# Refining a minibinder against a DUF4315 family protein

The target is a DUF4315 family protein from Anaerotruncus.

Target sequence: MSNKELTSKIDRLREMRAEIDQKQKEADRLADTIKAEMLRRNVEEVETDSTKATYKVVKSSRLDTAALKESHGKIYERFLKAIETRRFVVSMV

Starting binder: GEAKKRLVKALIDNLVDSYDAAMAKLDKALDRGKITEEQFDKIEDSINETGLEILAGIMAIANAD

Folding the sequences together gives this model.
């Protein structure tokens, strides 16, 4: 492989990574639009011919990190809290 | 004393920063379709387990001397 070929491949890789980053940002914006419409319709699931999107509340547990920072280690038993998050999952059908 | 309080505070601050960053990355990975819900649940459990173990260690330091 010539030095010109190697340099060209490196430059192309940088360009491709920039394109991927731009497409990721576009996808994030589209996902936000879909989430907003699903909330407006009050639906947790939408199917197309080939895919399914779900956007539903799921319960889990996480450390209460705000309380941890405030306490400086005083009362650690209180630091788990129940949380609810709305999960957005798009999958093939 | 004062040195121990500064150490405990620094350890808690580091734990909180690391934990929050890991959970934010995890949330984004699911939202972006990079991982499945099964993978998300397992990784979330692992992050919680690690966080609690580190916190227990910090509390042992806080209570020891």
């Amino acid at each position: 492989m010539s030095n010109k070929e190697l340099t060209s491949k490196i430059d192309r890789l940088r360009e491709m990574r920039a394109e991927i980053d731009q497409k990721q940002k576009e996808a994030d914006r589209l996902a936000d639009t879909i989430k907003a419409e699903m909330l407006r319709r009050n639906v947790e699931e939408v199917e197309t011919d080939s895919t399914k999107a779900t956007y539903k509340v799921v319960k889990s547990s996480r450390l209460d990190t705000a309380a941890l920072k405030e306490s400086h280690g005083k009362i650690y038993e209180r630091f788990l809290k129940a949380i609810e998050t709305r999960r957005f999952v798009v999958s093939m059908v | 004393g004062e040195a121990k309080k500064r150490l405990v505070k620094a350890l808690i601050d580091n734990l909180v920063d690391s934990y929050d960053a890991a959970m934010a990355k995890l949330d984004k990975a699911l939202d972006r379709g990079k991982i499945t819900e099964e993978q998300f649940d397992k990784i979330e459990d692992s992050i919680n387990e690690t966080g609690l173990e580190i916190l227990a260690g910090i509390m042992a330091i806080a209570n020891a001397d």

All structures and binding effects described here come from computation rather than measurement.

## The first helix and its neighbours

The first candidate carries the binder mutations I12->T/Y19->L and ranks lower than the starting design, which remains the reference, meaning the best design so far. Binder Y19 lies against target R62, L63 and T65 and hydrogen-bonds to the L63 backbone. Leucine has no hydroxyl to make that bond and no longer reaches R62. At binder position 12, the smaller threonine keeps target L68 but loses H72. Either mutation could be responsible.

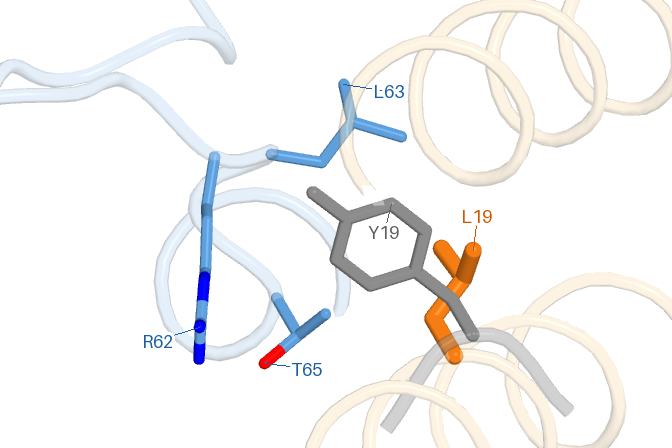
Y19->L beside target R62, L63 and T65, with the old side chain gray, the new one orange and target residues blue. Throughout, dashed lines are the polar contacts of just the one model drawn; the text counts only contacts that most of the models share.

With R32->H, predicted binding is weaker. Binder R32, at the end of the first helix, rests against target Q24 and forms a salt bridge with D28. Histidine still touches both, but it is shorter and mostly neutral, and the salt bridge disappears. This suggests that charge pairing matters here beyond simple contact.

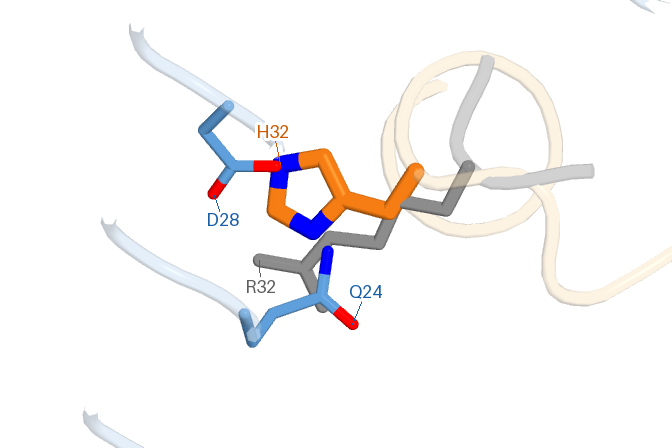
R32->H with target Q24 and D28.

The combination V16->S/Y19->L/N48->Q/L55->F ranks far lower. In the reference, binder V16, Y19 and L55 cover a target surface that includes L63, T65 and L68, while binder N48 hydrogen-bonds to the backbone of target S61. The candidate cannot be placed reliably on the target, so its contacts are unknown and no single mutation can be blamed.

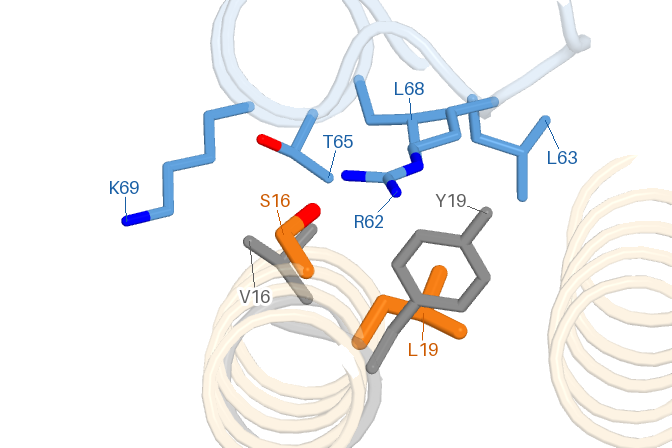
V16->S/Y19->L with target R62, L63, T65, L68 and K69.

I12->V leaves predicted binding about the same. Valine, one carbon smaller, stays against target L68 and gives up H72, so the H72 contact appears dispensable. The reference keeps I12.

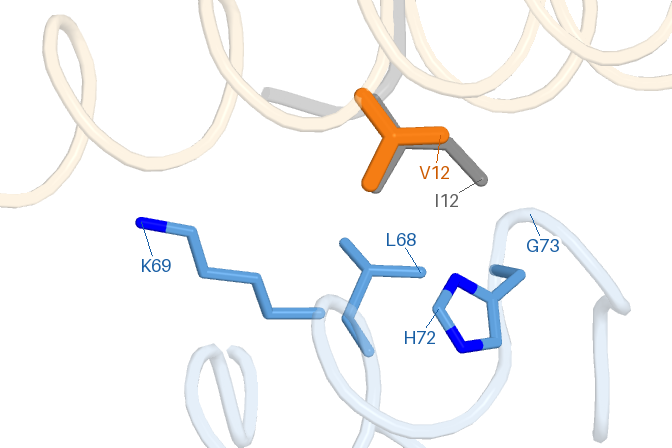
I12->V with target L68, K69, H72 and G73.

On the neighbouring second helix, G51->F is expected to reduce affinity. Binder G51 only grazes target L63, and phenylalanine does no more despite its large ring. The added bulk gains no packing, although the contacts do not explain why it carries a cost.

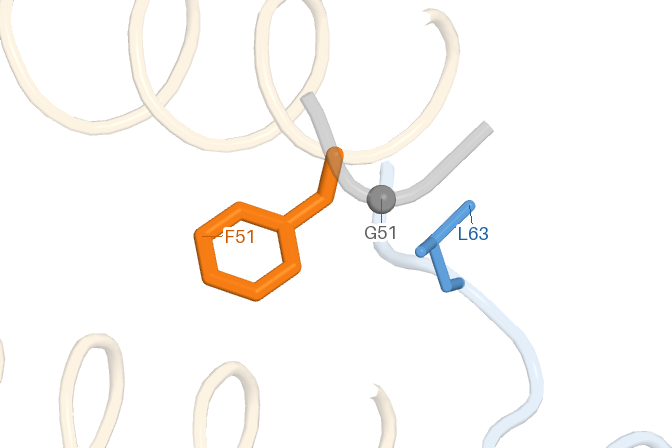
G51->F with target L63.

Back on the first helix, V16->A ranks higher and becomes the reference. Valine touches target T65, L68 and K69, whereas alanine touches only T65 and K69. Binder I12 also loses target H72, and binder L52 loses target L80. Lost contacts do not readily explain a gain, but one inference is that a methyl group fits this spot more comfortably. Alanine also favors a helix more than the beta-branched valine does.

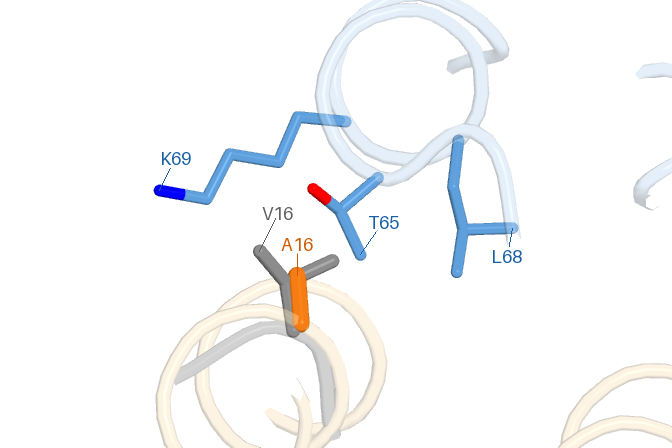
V16->A with target T65, L68 and K69.

Predicted binding is much weaker with Y19->F/E37->D. Phenylalanine preserves the ring's packing against target R62, L63 and T65 but cannot hydrogen-bond to the L63 backbone. At binder position 37, aspartate keeps the salt bridge to target R87 but falls short of V89. Both mutations look conservative, yet each removes an interaction, and their costs cannot be separated.

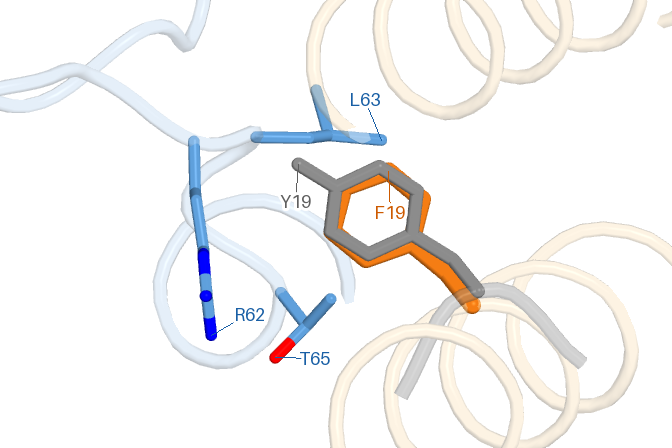
Y19->F with target R62, L63 and T65.

## The second helix and the target loop around I75

The pair L52->M/M59->Q is expected to enhance affinity greatly, and both mutations join A16 in the reference. Binder position 52 shifts its contact from target L63 to L80. At position 59, methionine lies against target G73, whereas glutamine rests on I75 and hydrogen-bonds to its backbone. Binder I12 also gains contact with target I75. A polar side chain plausibly suits the exposed backbone of this loop, but the flexible M52 may contribute as much or more.

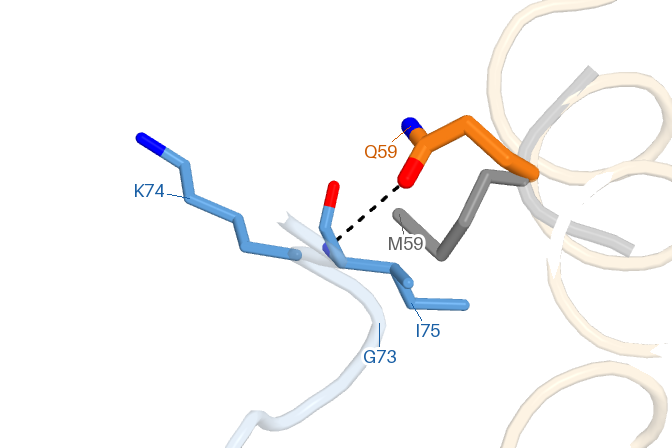
M59->Q with target G73, K74 and I75.

K34->Q/Q59->K ranks about level with the reference and is not carried forward. Binder position 34 loses its hydrogen bond to target Q24. Binder K59 leaves target I75 for Y76, while binder L55 picks up target F79. Either the new packing compensates, or the lost hydrogen bonds contribute little.

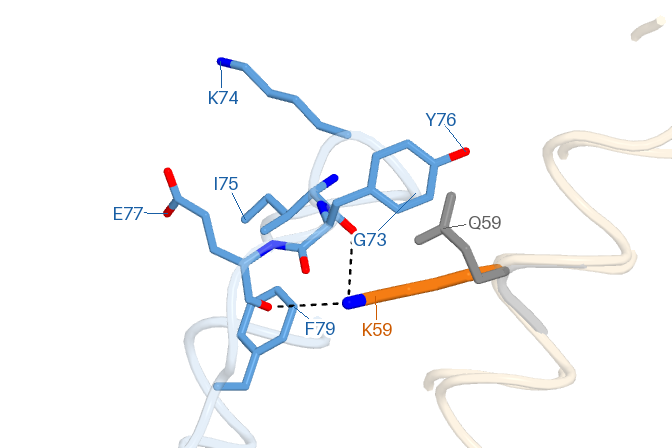
Q59->K with target residues including I75, Y76 and F79.

For R32->N/N48->Y, predicted binding is weaker. The short, neutral asparagine at position 32 hardly reaches target Q24 and D28. Tyrosine at 48 trades the hydrogen bond to the target S61 backbone for a bond to R78 and packing against L80. Meanwhile, binder E44 loses its links to target S60 and R62. The result agrees with the histidine candidate at position 32, though the rearrangement around position 48 may also be costly.

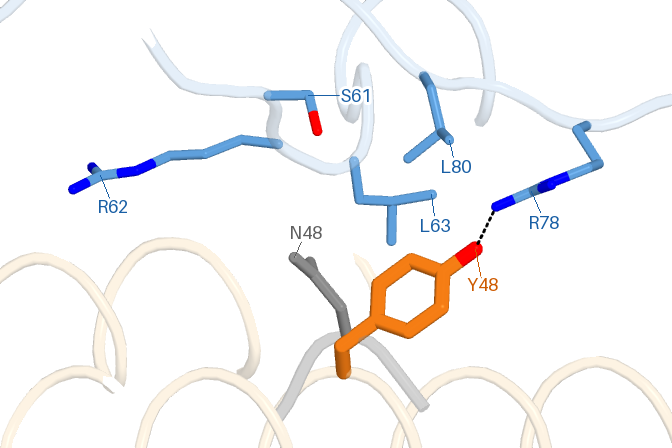
N48->Y with target S61, R62, L63, R78 and L80.

The candidate M23->I/F40->H/A56->S/Q59->R ranks higher, and all four mutations enter the reference. The clearest chemical change is at binder position 40, where phenylalanine leans on target R87 and histidine hydrogen-bonds to it instead. Binder E37 adds packing against that arginine, while binder E44 loses its bond to target S60. Like their predecessors, I23 touches target R62 and R59 bonds to the target I75 backbone. Position 56 makes no lasting contact either way. A more polar setting for target R87 may explain the gain, but no candidate tests H40 alone.

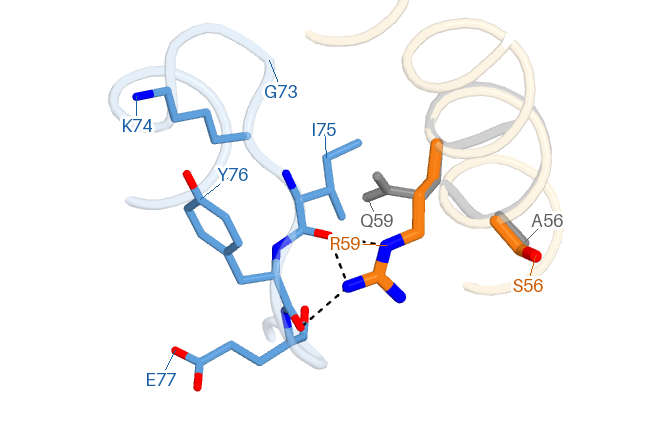
A56->S/Q59->R with target G73, K74, I75, Y76 and E77.

## Around target T65, K69 and R87, and the binder's outer surface

V8->I/D17->E has little effect on predicted binding, and the reference stands. Either residue at binder position 8 only brushes target G73. Binder D17 forms a salt bridge with target K69, which glutamate fails to maintain despite having the same charge. That bridge seems to add little, as is common for ion pairs exposed to water.

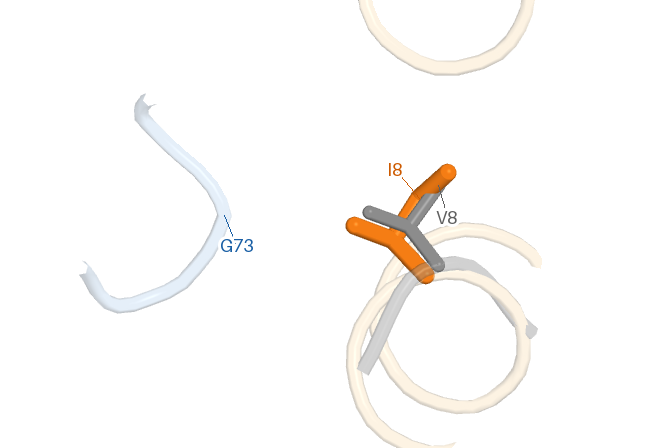
V8->I with target G73.

Y19->H/D20->E is expected to reduce affinity sharply. Histidine retains the hydrogen bond to the target L63 backbone and the packing against L63 and T65, but loses R62. Glutamate at binder position 20 touches and hydrogen-bonds to target T65, as aspartate does. So small a change in contacts does not fully explain the drop, though it hints that the full tyrosine ring matters along with the hydrogen bond.

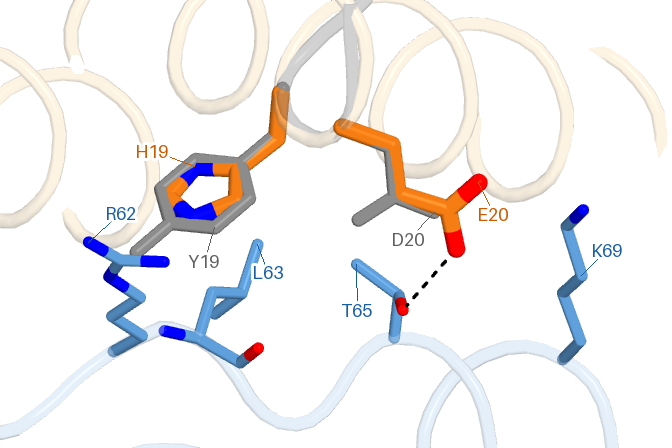
Y19->H/D20->E with target R62, L63, T65 and K69.

With D13->Y/L26->A/R59->K/D65->N, the ranking is essentially unchanged, and the reference is retained. Binder Y13 settles against target K69, which aspartate only skims, while K59 loses the hold that arginine has on target I75. Binder positions 26 and 65 have no stable target contact before or after, and binder E44 regains its bond to target S60. Gains may offset losses, but again the backbone bond from position 59 appears optional.

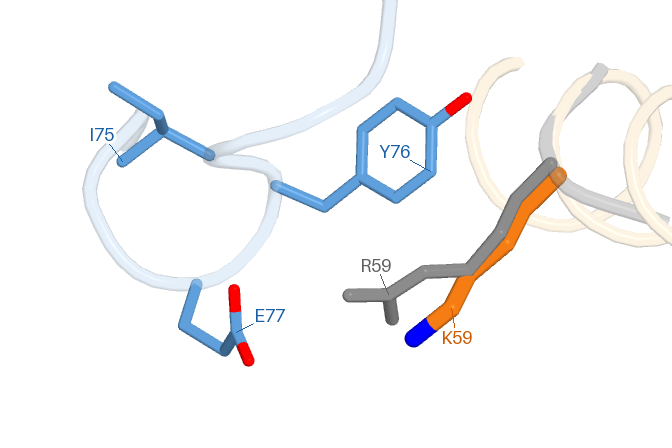
R59->K with target I75, Y76 and E77.

R32->N/E37->D ranks much lower. Asparagine again forfeits the salt bridge to target D28, and nearby binder K34 loses its bond to target Q24. Binder D37 keeps the salt bridge to target R87 and this time touches V89, but no longer packs against R87. Each mutation has already appeared in another lower-ranking candidate, which suggests that these sites need reach as well as charge.

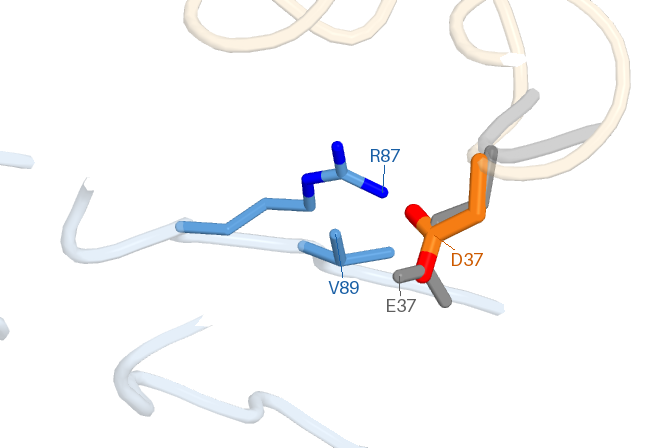
E37->D with target R87 and V89.

Predicted affinity holds steady with A3->E/Q39->E, which is not adopted. Neither binder position engages the target consistently before or after mutation, so the added negative charge probably faces solvent.

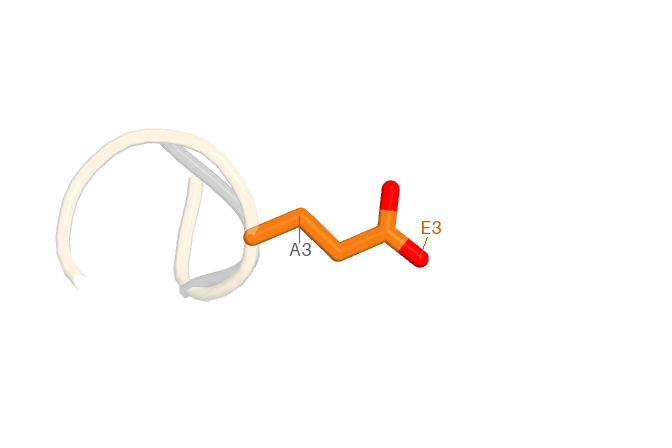
A3->E, with no target residue near enough to be drawn.

A16->V/I23->M/H40->F/R59->L makes predicted binding far weaker. The first three mutations restore starting residues. Binder positions 16 and 23 keep their partners, while F40 replaces the hydrogen bond to target R87 with packing. Leucine at 59 cannot bond to the target I75 backbone and only grazes G73 and F79, and binder L55 also loses target I75. The earlier single mutation at position 16 suggests that valine accounts for part of the decline, and the rest cannot be apportioned.

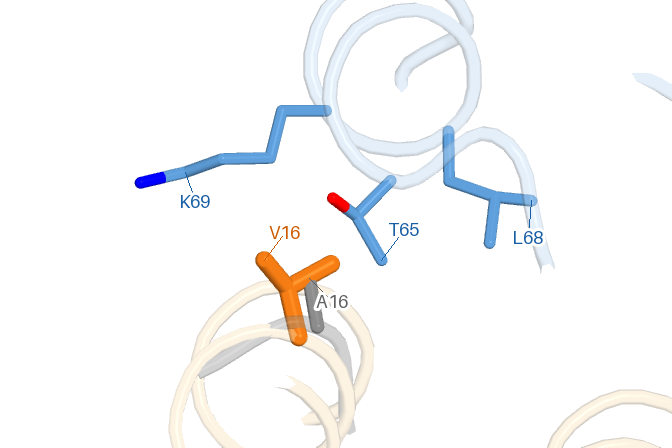
A16->V with target T65, L68 and K69.

The pair D13->Y/A16->W is expected to reduce affinity greatly. Tyrosine lies against target K69, and tryptophan touches T65 and K69 just as alanine does. Elsewhere, binder I12 loses target L68 and binder R59 loses its bond to the target I75 backbone. Since Y13 is tolerated in an earlier combination, tryptophan is the likelier cause, perhaps because its bulk wedges the helix away from the target.

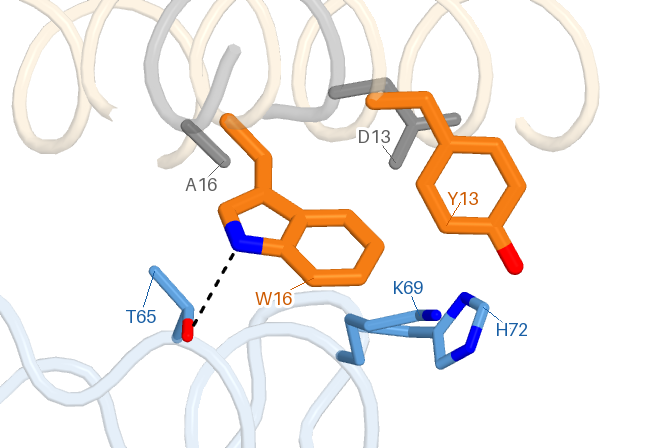
D13->Y/A16->W with target T65, K69 and H72.

## The whole interface

The best design carries V16->A/M23->I/F40->H/L52->M/A56->S/M59->R. It ranks far higher than the start, and its interface is predicted with confidence.

Final binder: GEAKKRLVKALIDNLADSYDAAIAKLDKALDRGKITEEQHDKIEDSINETGMEILSGIRAIANAD

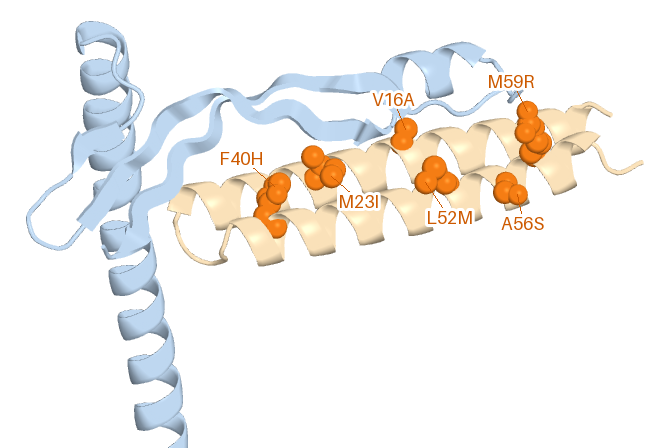
The final complex, with the target pale blue, the binder pale orange and side chains that differ from the start as orange spheres.

Against the target stretch from R62 to K69, the predictions favor tyrosine at binder position 19, which combines ring packing with a backbone hydrogen bond, and a small nonpolar residue at 16. Alanine at 16 is the only gain isolated by a single mutation. Every candidate that replaces Y19 ranks lower, although always with other mutations present.

Around target L68, I75 and L80, the favored design presents aliphatic side chains at binder positions 12, 55 and 58 and methionine at 52. Position 59 appears to suit a long polar residue, with glutamine, arginine and lysine all accommodated.

The predictions also favor polar partners with enough reach for the target's charged groups: binder R32 for target D28, and binder E37 and H40 for target R87. The best design retains binder N48 against the target S61 backbone, along with untested salt bridges from binder D27 and E44 to target R62 and from binder D41 to target R87.

The changes to avoid, on these predictions, are large aromatic residues at binder positions 16 and 51, shorter side chains at 32 and 37, and substitutes for Y19 that preserve only part of its chemistry.